Substitutions in a minibinder against a DnaJ C-terminal domain

The binder covered a surface of loops and short strands on a chaperone DnaJ C-terminal domain-containing protein from a Chloroflexota bacterium. Leucines, prolines and a phenylalanine lay there among basic and polar residues. All structures and binding outcomes here were computed rather than measured.

Target sequence: MLPHPRFAAKGRDLYTPLALVDDQAALGDEVTIQSLTGGQLQLRIPPASQAGKVFRLKGKGLPPLKDGLPGDLYATLEIRIPEPISPALHDLYEGIRKARTS

Starting binder, a 63-residue minibinder: SKAPSEKAANEFAEYMWELYLERRGLKGGASPEERRAFKAEAKRAFASPDPSEFIAFVQKVLQ

Co-folded model of the target and the binder:
């Protein structure tokens, strides 16, 4: 399996996956992303966010050379489910299954 | 084996080198050896599966 870098770049723009757990994407959340220049960035995840959704963090890419604007950071949503599934989580997922078929 | 990733890595390394020169006031550039070593480090950070290595490299350049 080839190495898969966490960041991709196109000029000053950066691209990185944003891995969320399924409930974060379904219910919405506020998550923290580490800034390249130090500090932290807050990102609001709307309810029912789908895998592949791209969040643009304006000005959070690479800084400009001499004259120009900073690039942007593009975070692409990837959705994970928990592993392992504890007995408590199993019961909750059974509840989701039943609710979906009602 | 992905040619587009190598191209992106080279472009990243060149951009970071120019940014480094600007931030350090190294007009006229450093030796070809220093440039080559810097770009190799940049490419390693870019390709790292550990995002903290990428972040650390960029922050070092921006110091």
């Amino acid at each position: 399996m080839l190495p898969h870098p966490r960041f991709a770049a196109k000029g000053r723009d950066l691209y990185t996956p944003l891995a969320l757990v399924d409930d974060q994407a379904a219910l919405g959340d506020e998550v923290t992303i580490q800034s390249l220049t130090g500090g932290q960035l807050q990102l609001r995840i709307p309810p029912a966010s789908q895998a592949g959704k791209v969040f643009r963090l304006k000005g959070k890419g690479l800084p400009p050379l001499k004259d120009g604007l900073p690039g942007d950071l593009y975070a692409t949503l990837e959705i994970r489910i928990p592993e392992p599934i504890s007995p408590a989580l199993h019961d909750l997922y059974e509840g989701i299954r039943k609710a979906r078929t009602s | 084996s992905k040619a587009p990733s190598e191209k992106a890595a080279n472009e990243f390394a060149e951009y970071m080198w120019e940014l480094y020169l600007e931030r350090r006031g190294l007009k006229g550039g450093a030796s070809p050896e220093e440039r080559r070593a810097f770009k190799a480090e940049a490419k390693r950070a870019f390709a790292s599966p550990d995002p903290s290595e990428f972040i650390a490299f960029v922050q070092k350049v921006l110091q």

At the start, the binder's helix 1 lay along the target loop from Leu62 to Lys66. Helix 2 touched target Ala8 and Ala9, while helix 3 mainly covered target Phe7 and Leu36. Each round modified the best design so far and was compared with it.

Round 1. When Phe46 to Leu was introduced in helix 2, predicted binding improved. The phenylalanine had rested on target Ala8 and Ala9. Leucine kept Ala8, and binder Phe12 now reached Ala9. A smaller hydrophobic side chain may have let the helices settle more comfortably against these small residues. Leu46 was carried forward.

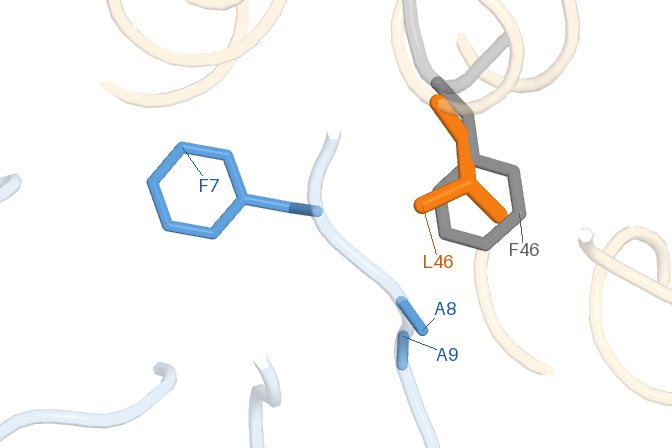
Phe46 to Leu beside target Phe7, Ala8 and Ala9, with the old side chain gray, the new one orange and the target's residues blue. These views use one predicted model apiece and draw its polar contacts as dashes; the description keeps to bonds found in a majority of the models.

Round 2. With Leu46 to Pro, the binder's predicted hold loosened. Proline gave up target Ala8 and only grazed Arg6 and Phe7, while binder Lys27 came near the similarly charged target Lys66. Proline has little reach and no backbone NH for helical hydrogen bonding, so it probably suited helix 2 poorly. Leu46 stayed.

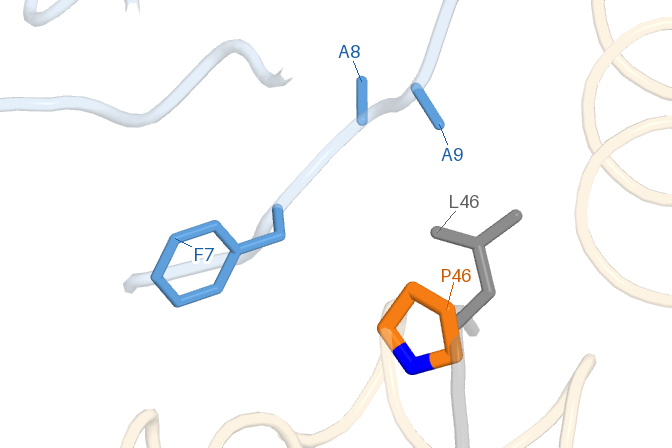
Leu46 to Pro beside target Phe7, Ala8 and Ala9.

Round 3. The variant combining Phe12 to Met, Glu22 to Ile and Pro51 to Asn was predicted to bind far worse and was dropped. Met12 lost target Ala9, and Ile22 lost the packing and backbone hydrogen bond at target Lys66. Asn51 traded packing on target Phe7 for a hydrogen bond to its backbone and contact with Arg6. Binder Phe54 also left Phe7, and binder Tyr15 lost its bond to target Leu65. With both ends of the interface disturbed, no single substitution could be blamed.

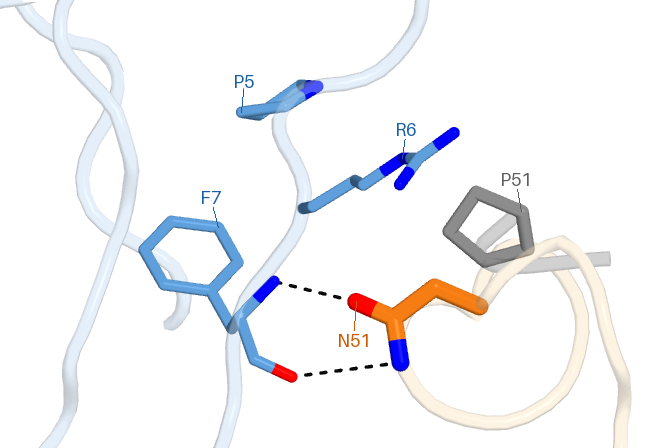
Pro51 to Asn near target Pro5, Arg6 and Phe7, with the old binder laid onto the new pose.

Round 4. The Ala47 to Asn change was about neutral for predicted binding. This helix 2 alanine had no steady contact with the target, and asparagine merely brushed target Pro5. A polar group at the rim apparently found little to do, so alanine remained.

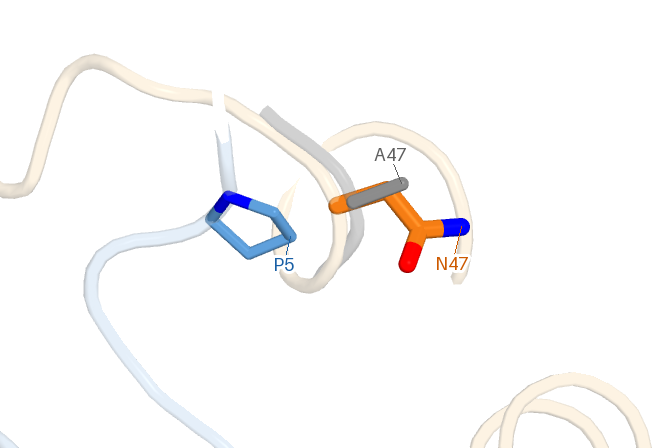
Ala47 to Asn beside target Pro5.

Round 5. Phe12 to Leu, Tyr15 to Glu and Phe54 to Leu together signaled a large loss of predicted affinity, and the variant could not be placed reliably on the target. Previously, Phe12 had covered target Ala9 and Leu62, and Phe54 had met target Phe7, Leu14 and Leu36. Tyr15 had lain against target Arg12, Leu62 and Leu65, hydrogen bonding to the backbone of Pro63 and Leu65. Removing three aromatic rings at once probably stripped away too much hydrophobic surface. None was kept.

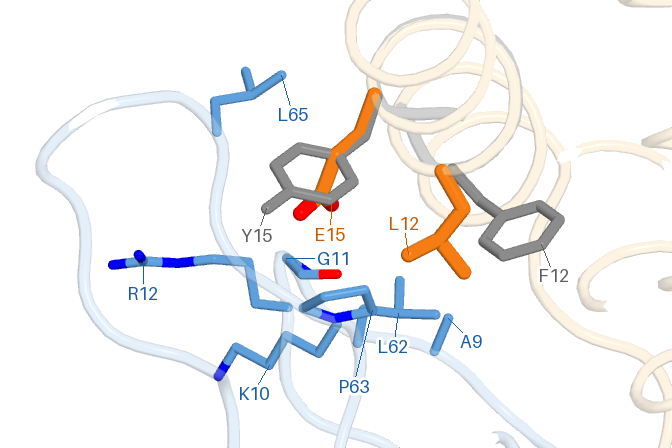
Tyr15 to Glu and Phe12 to Leu near target Arg12, Leu62, Pro63 and Leu65, with the variant laid onto the earlier design's pose.

Round 6. The mutant with Leu46 to Phe, Ser48 to Glu and Pro49 to Phe looked like a large step backward in predicted binding. Phe46 touched target Phe7, Ala8 and Ala9, but binder Phe12 lost Ala9, reversing the shift in round 1. In the following loop, Ser48 and Pro49 had skimmed target Arg6. Glu48 found no steady partner, and Phe49 only brushed target His4 and Pro5. Losing proline may also have loosened the loop, though the effects could not be separated.

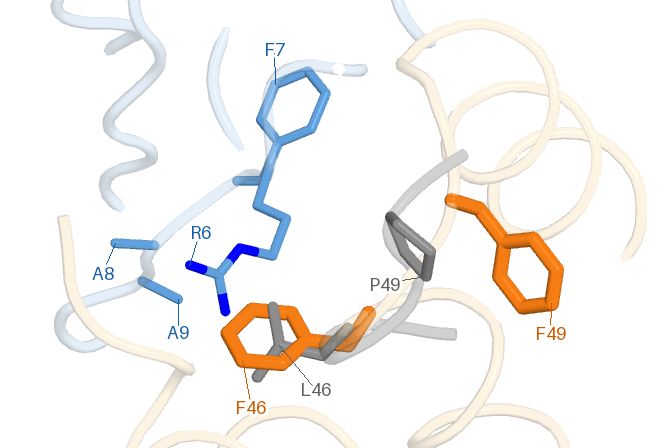
Leu46 to Phe and Pro49 to Phe near target Arg6, Phe7, Ala8 and Ala9.

Round 7. When Glu22 to Lys was introduced in helix 1, predicted binding was essentially unchanged. Glutamate had lain against target Leu65 and Lys66 and hydrogen bonded to the Lys66 backbone. Lysine kept Leu65 and bonded instead to the backbone of Pro64 and Leu65. Backbone offers both donors and acceptors, which may explain why the charge reversal was tolerated. Glu22 stayed.

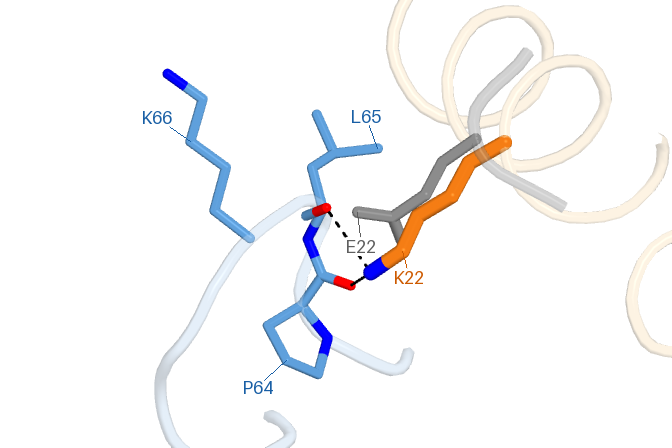
Glu22 to Lys beside target Pro64, Leu65 and Lys66.

Round 8. With Phe54 to Tyr, the predicted hold loosened greatly, and no dependable bound arrangement emerged. This helix 3 ring had sat among target Phe7, Leu14 and Leu36. Tyrosine adds only a hydroxyl, but such a hydrophobic site probably offered neither room nor a hydrogen bonding partner for it.

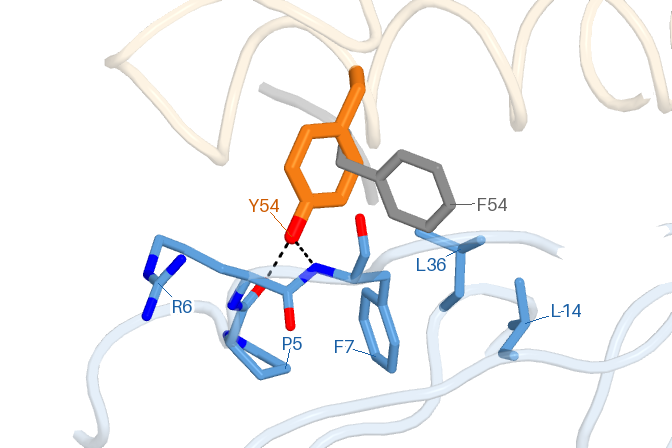
Phe54 to Tyr among target Pro5, Arg6, Phe7, Leu14 and Leu36.

Round 9. The variant with Glu22 to Arg, Ile55 to Val and Gln59 to Arg brought no real gain or loss in predicted binding. Arg22 still lay on target Leu65 and Lys66 but lacked the backbone bond. The shorter Val55 kept target Phe7 and Leu36 and lost Gln34. Arg59 exchanged glutamine's bond to the target Leu36 backbone for bonds at Ser35 and Gly39. Gains and losses may have canceled, and the set was not adopted.

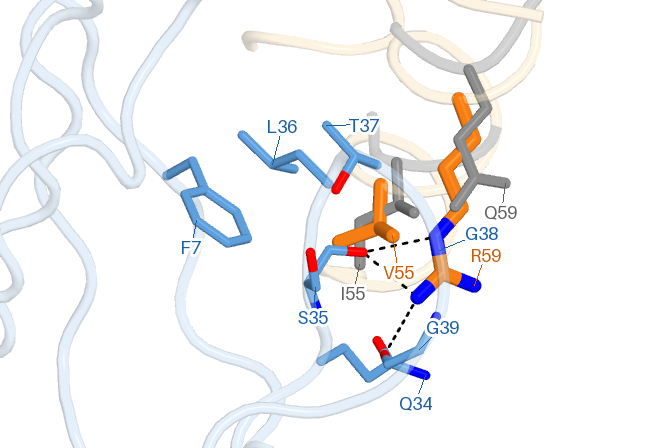
Gln59 to Arg and Ile55 to Val near target Phe7 and the stretch from Gln34 to Gly39.

Round 10. Changing binder Leu19 to Pro, Val58 to Met and Leu62 to Tyr hurt predicted binding badly, leaving the binder's placement uncertain. The original side chains had enclosed a target loop: Leu19 on its Pro63 and Leu65, Val58 on its Leu62, and binder Leu62 on its Pro63. Proline could have bent helix 1, and the larger side chains could have crowded helix 3, but neither effect was isolated.

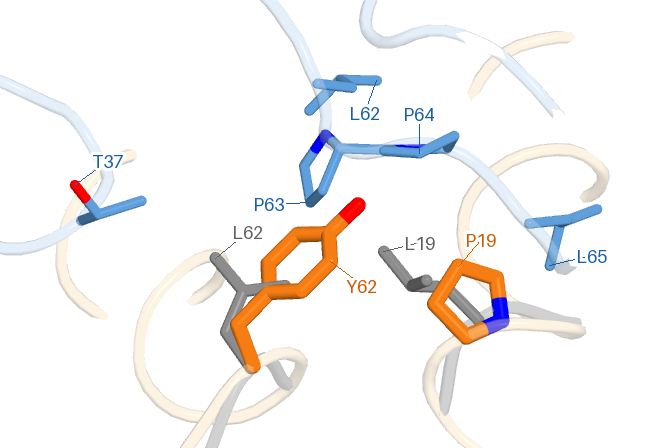
Binder Leu62 to Tyr and Leu19 to Pro near target Thr37 and Leu62 to Leu65, with the variant laid onto the earlier design's pose.

Round 11. Ile55 to Asn registered as a likely neutral change in predicted affinity. Isoleucine had rested on target Phe7, Gln34 and Leu36. Asparagine retained only Leu36 of these, but reached target His4 and hydrogen bonded to it. That bond may have offset the lost packing, suggesting a position where hydrophobic and polar surfaces meet. Ile55 remained.

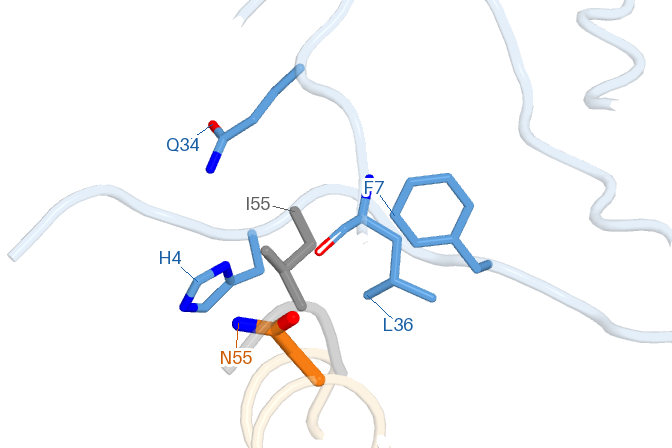
Ile55 to Asn among target His4, Phe7, Gln34 and Leu36.

Round 12. The mutant with Leu19 to Ile, Pro49 to Leu and Phe54 to Leu looked like a major setback for predicted binding, with no trustworthy placement on the target. Leu19 had covered target Pro63 and Leu65, whereas Pro49 had only skimmed Arg6. As in round 5, leucine may have underfilled the site of the Phe54 ring, though it was never tried alone.

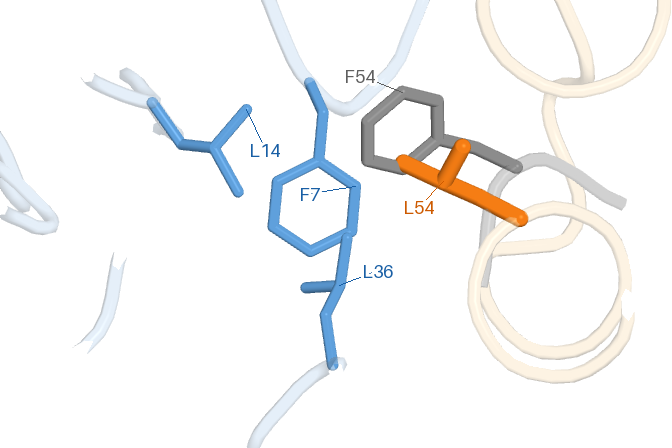
Phe54 to Leu among target Phe7, Leu14 and Leu36.

Round 13. When Lys2 to Glu, Phe12 to Val and Ser52 to Gln were introduced together, predicted binding improved. Position 2 made no steady contact before or after. Val12 kept target Leu62 but released Ala9, and Gln52 hydrogen bonded to target Gln34, which serine had not reached. Binder Tyr15 gained packing on target Pro63 and binder Phe54 on target Leu62, while binder Met16 lost that leucine. The new bond or the repacking could have helped, but neither was isolated. All three substitutions were carried forward.

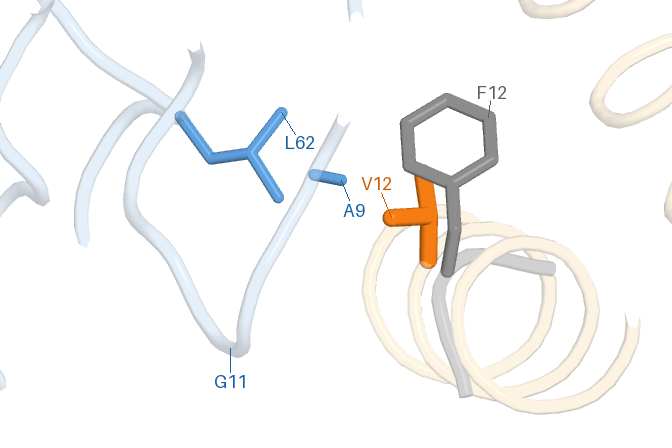
Phe12 to Val beside target Ala9, Gly11 and Leu62.

Round 14. With binder Ala47 to Pro, Pro51 to Ala and Leu62 to Val, the predicted hold weakened sharply and the pose became unreliable. Ala47 had only grazed target Arg6, but Pro51 had covered target Phe7 and binder Leu62 had met target Thr37 and Pro63. Trimming both ends of helix 3 may have removed needed packing, and the new proline may have strained helix 2.

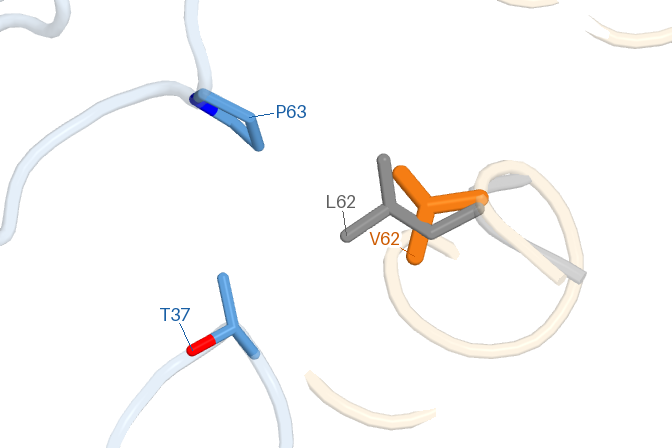
Binder Leu62 to Val near target Thr37 and Pro63, with the variant laid onto the earlier design's pose.

Round 15. The Ala47 to Leu variant was predicted to bind about equally well and was not kept. Where alanine had brushed target Arg6, leucine lay against Pro5, and binder Gln59 picked up target Thr37. As with asparagine in round 4, extra reach at this rim seemed to matter little.

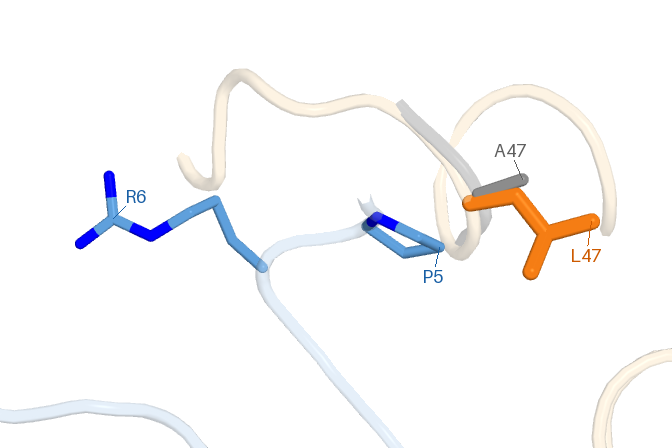
Ala47 to Leu beside target Pro5 and Arg6.

Round 16. The Glu22 to Arg change hurt predicted binding severely. Arginine kept the packing on target Leu65 and Lys66, but lost the backbone hydrogen bond and brought positive charge close to Lys66. Charge alone seemed an incomplete explanation, since lysine, which found other backbone bonds, was tolerated in round 7. Arginine itself had appeared in the neutral set of round 9, so its cost probably depended on the accompanying residues.

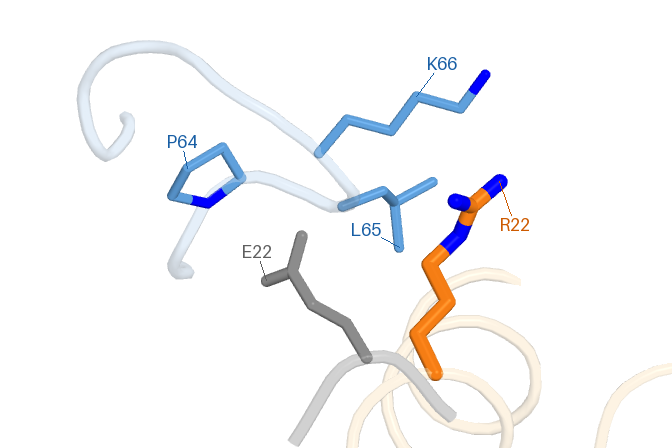
Glu22 to Arg beside target Pro64, Leu65 and Lys66.

Round 17. Asp50 to Gln, Gln52 to Asn and Ile55 to Val together pointed to a loss of predicted affinity. Loop position 50 had no steady target contact in either form. The shorter Asn52 lost the bond to target Gln34 and only grazed His4. Val55 kept isoleucine's partners and added His4, while binder Pro51 left target Phe7. The result fitted a useful role for Gln52 without proving one.

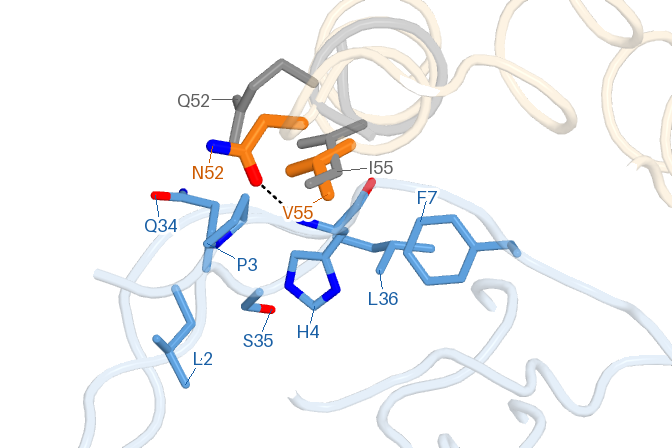
Ile55 to Val and Gln52 to Asn near target His4, Phe7, Gln34 and Leu36.

The best design overall came from round 13 and carried Lys2 to Glu, Phe12 to Val, Phe46 to Leu and Ser52 to Gln. It was predicted to bind far better than the start, with a confidently modeled interface.

Final binder: SEAPSEKAANEVAEYMWELYLERRGLKGGASPEERRAFKAEAKRALASPDPQEFIAFVQKVLQ

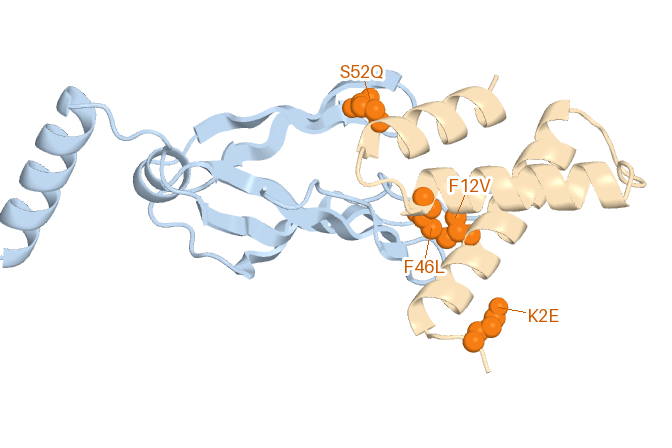
The final complex, with the target pale blue, the binder pale orange and the side chains that differ from the start as orange spheres.

The predictions favored hydrophobic cover over two target patches. On the loop from target Leu62 to Lys66, helix 1 supplied Val12 and Leu19 for packing, Tyr15 for both packing and backbone hydrogen bonds, and Glu22 for another backbone bond. Around target Phe7 and Leu36, helix 3 supplied Pro51, Phe54 and Ile55, with binder Val58 and Leu62 extending the cover to target Pro63. At the polar edge, binder Gln52 reached target Gln34, and binder Gln59 bonded to the target Leu36 backbone. Many of these residues were changed only in groups, so their individual worth remained uncertain.

The models also preferred leucine to phenylalanine or proline at binder position 46, although it made no steady contact in the final complex. They tolerated asparagine or leucine at 47 and asparagine at 55. They disfavored tyrosine at 54, arginine alone at 22, and combinations that put proline into helix 1 or 2 or shrank the ring at 54.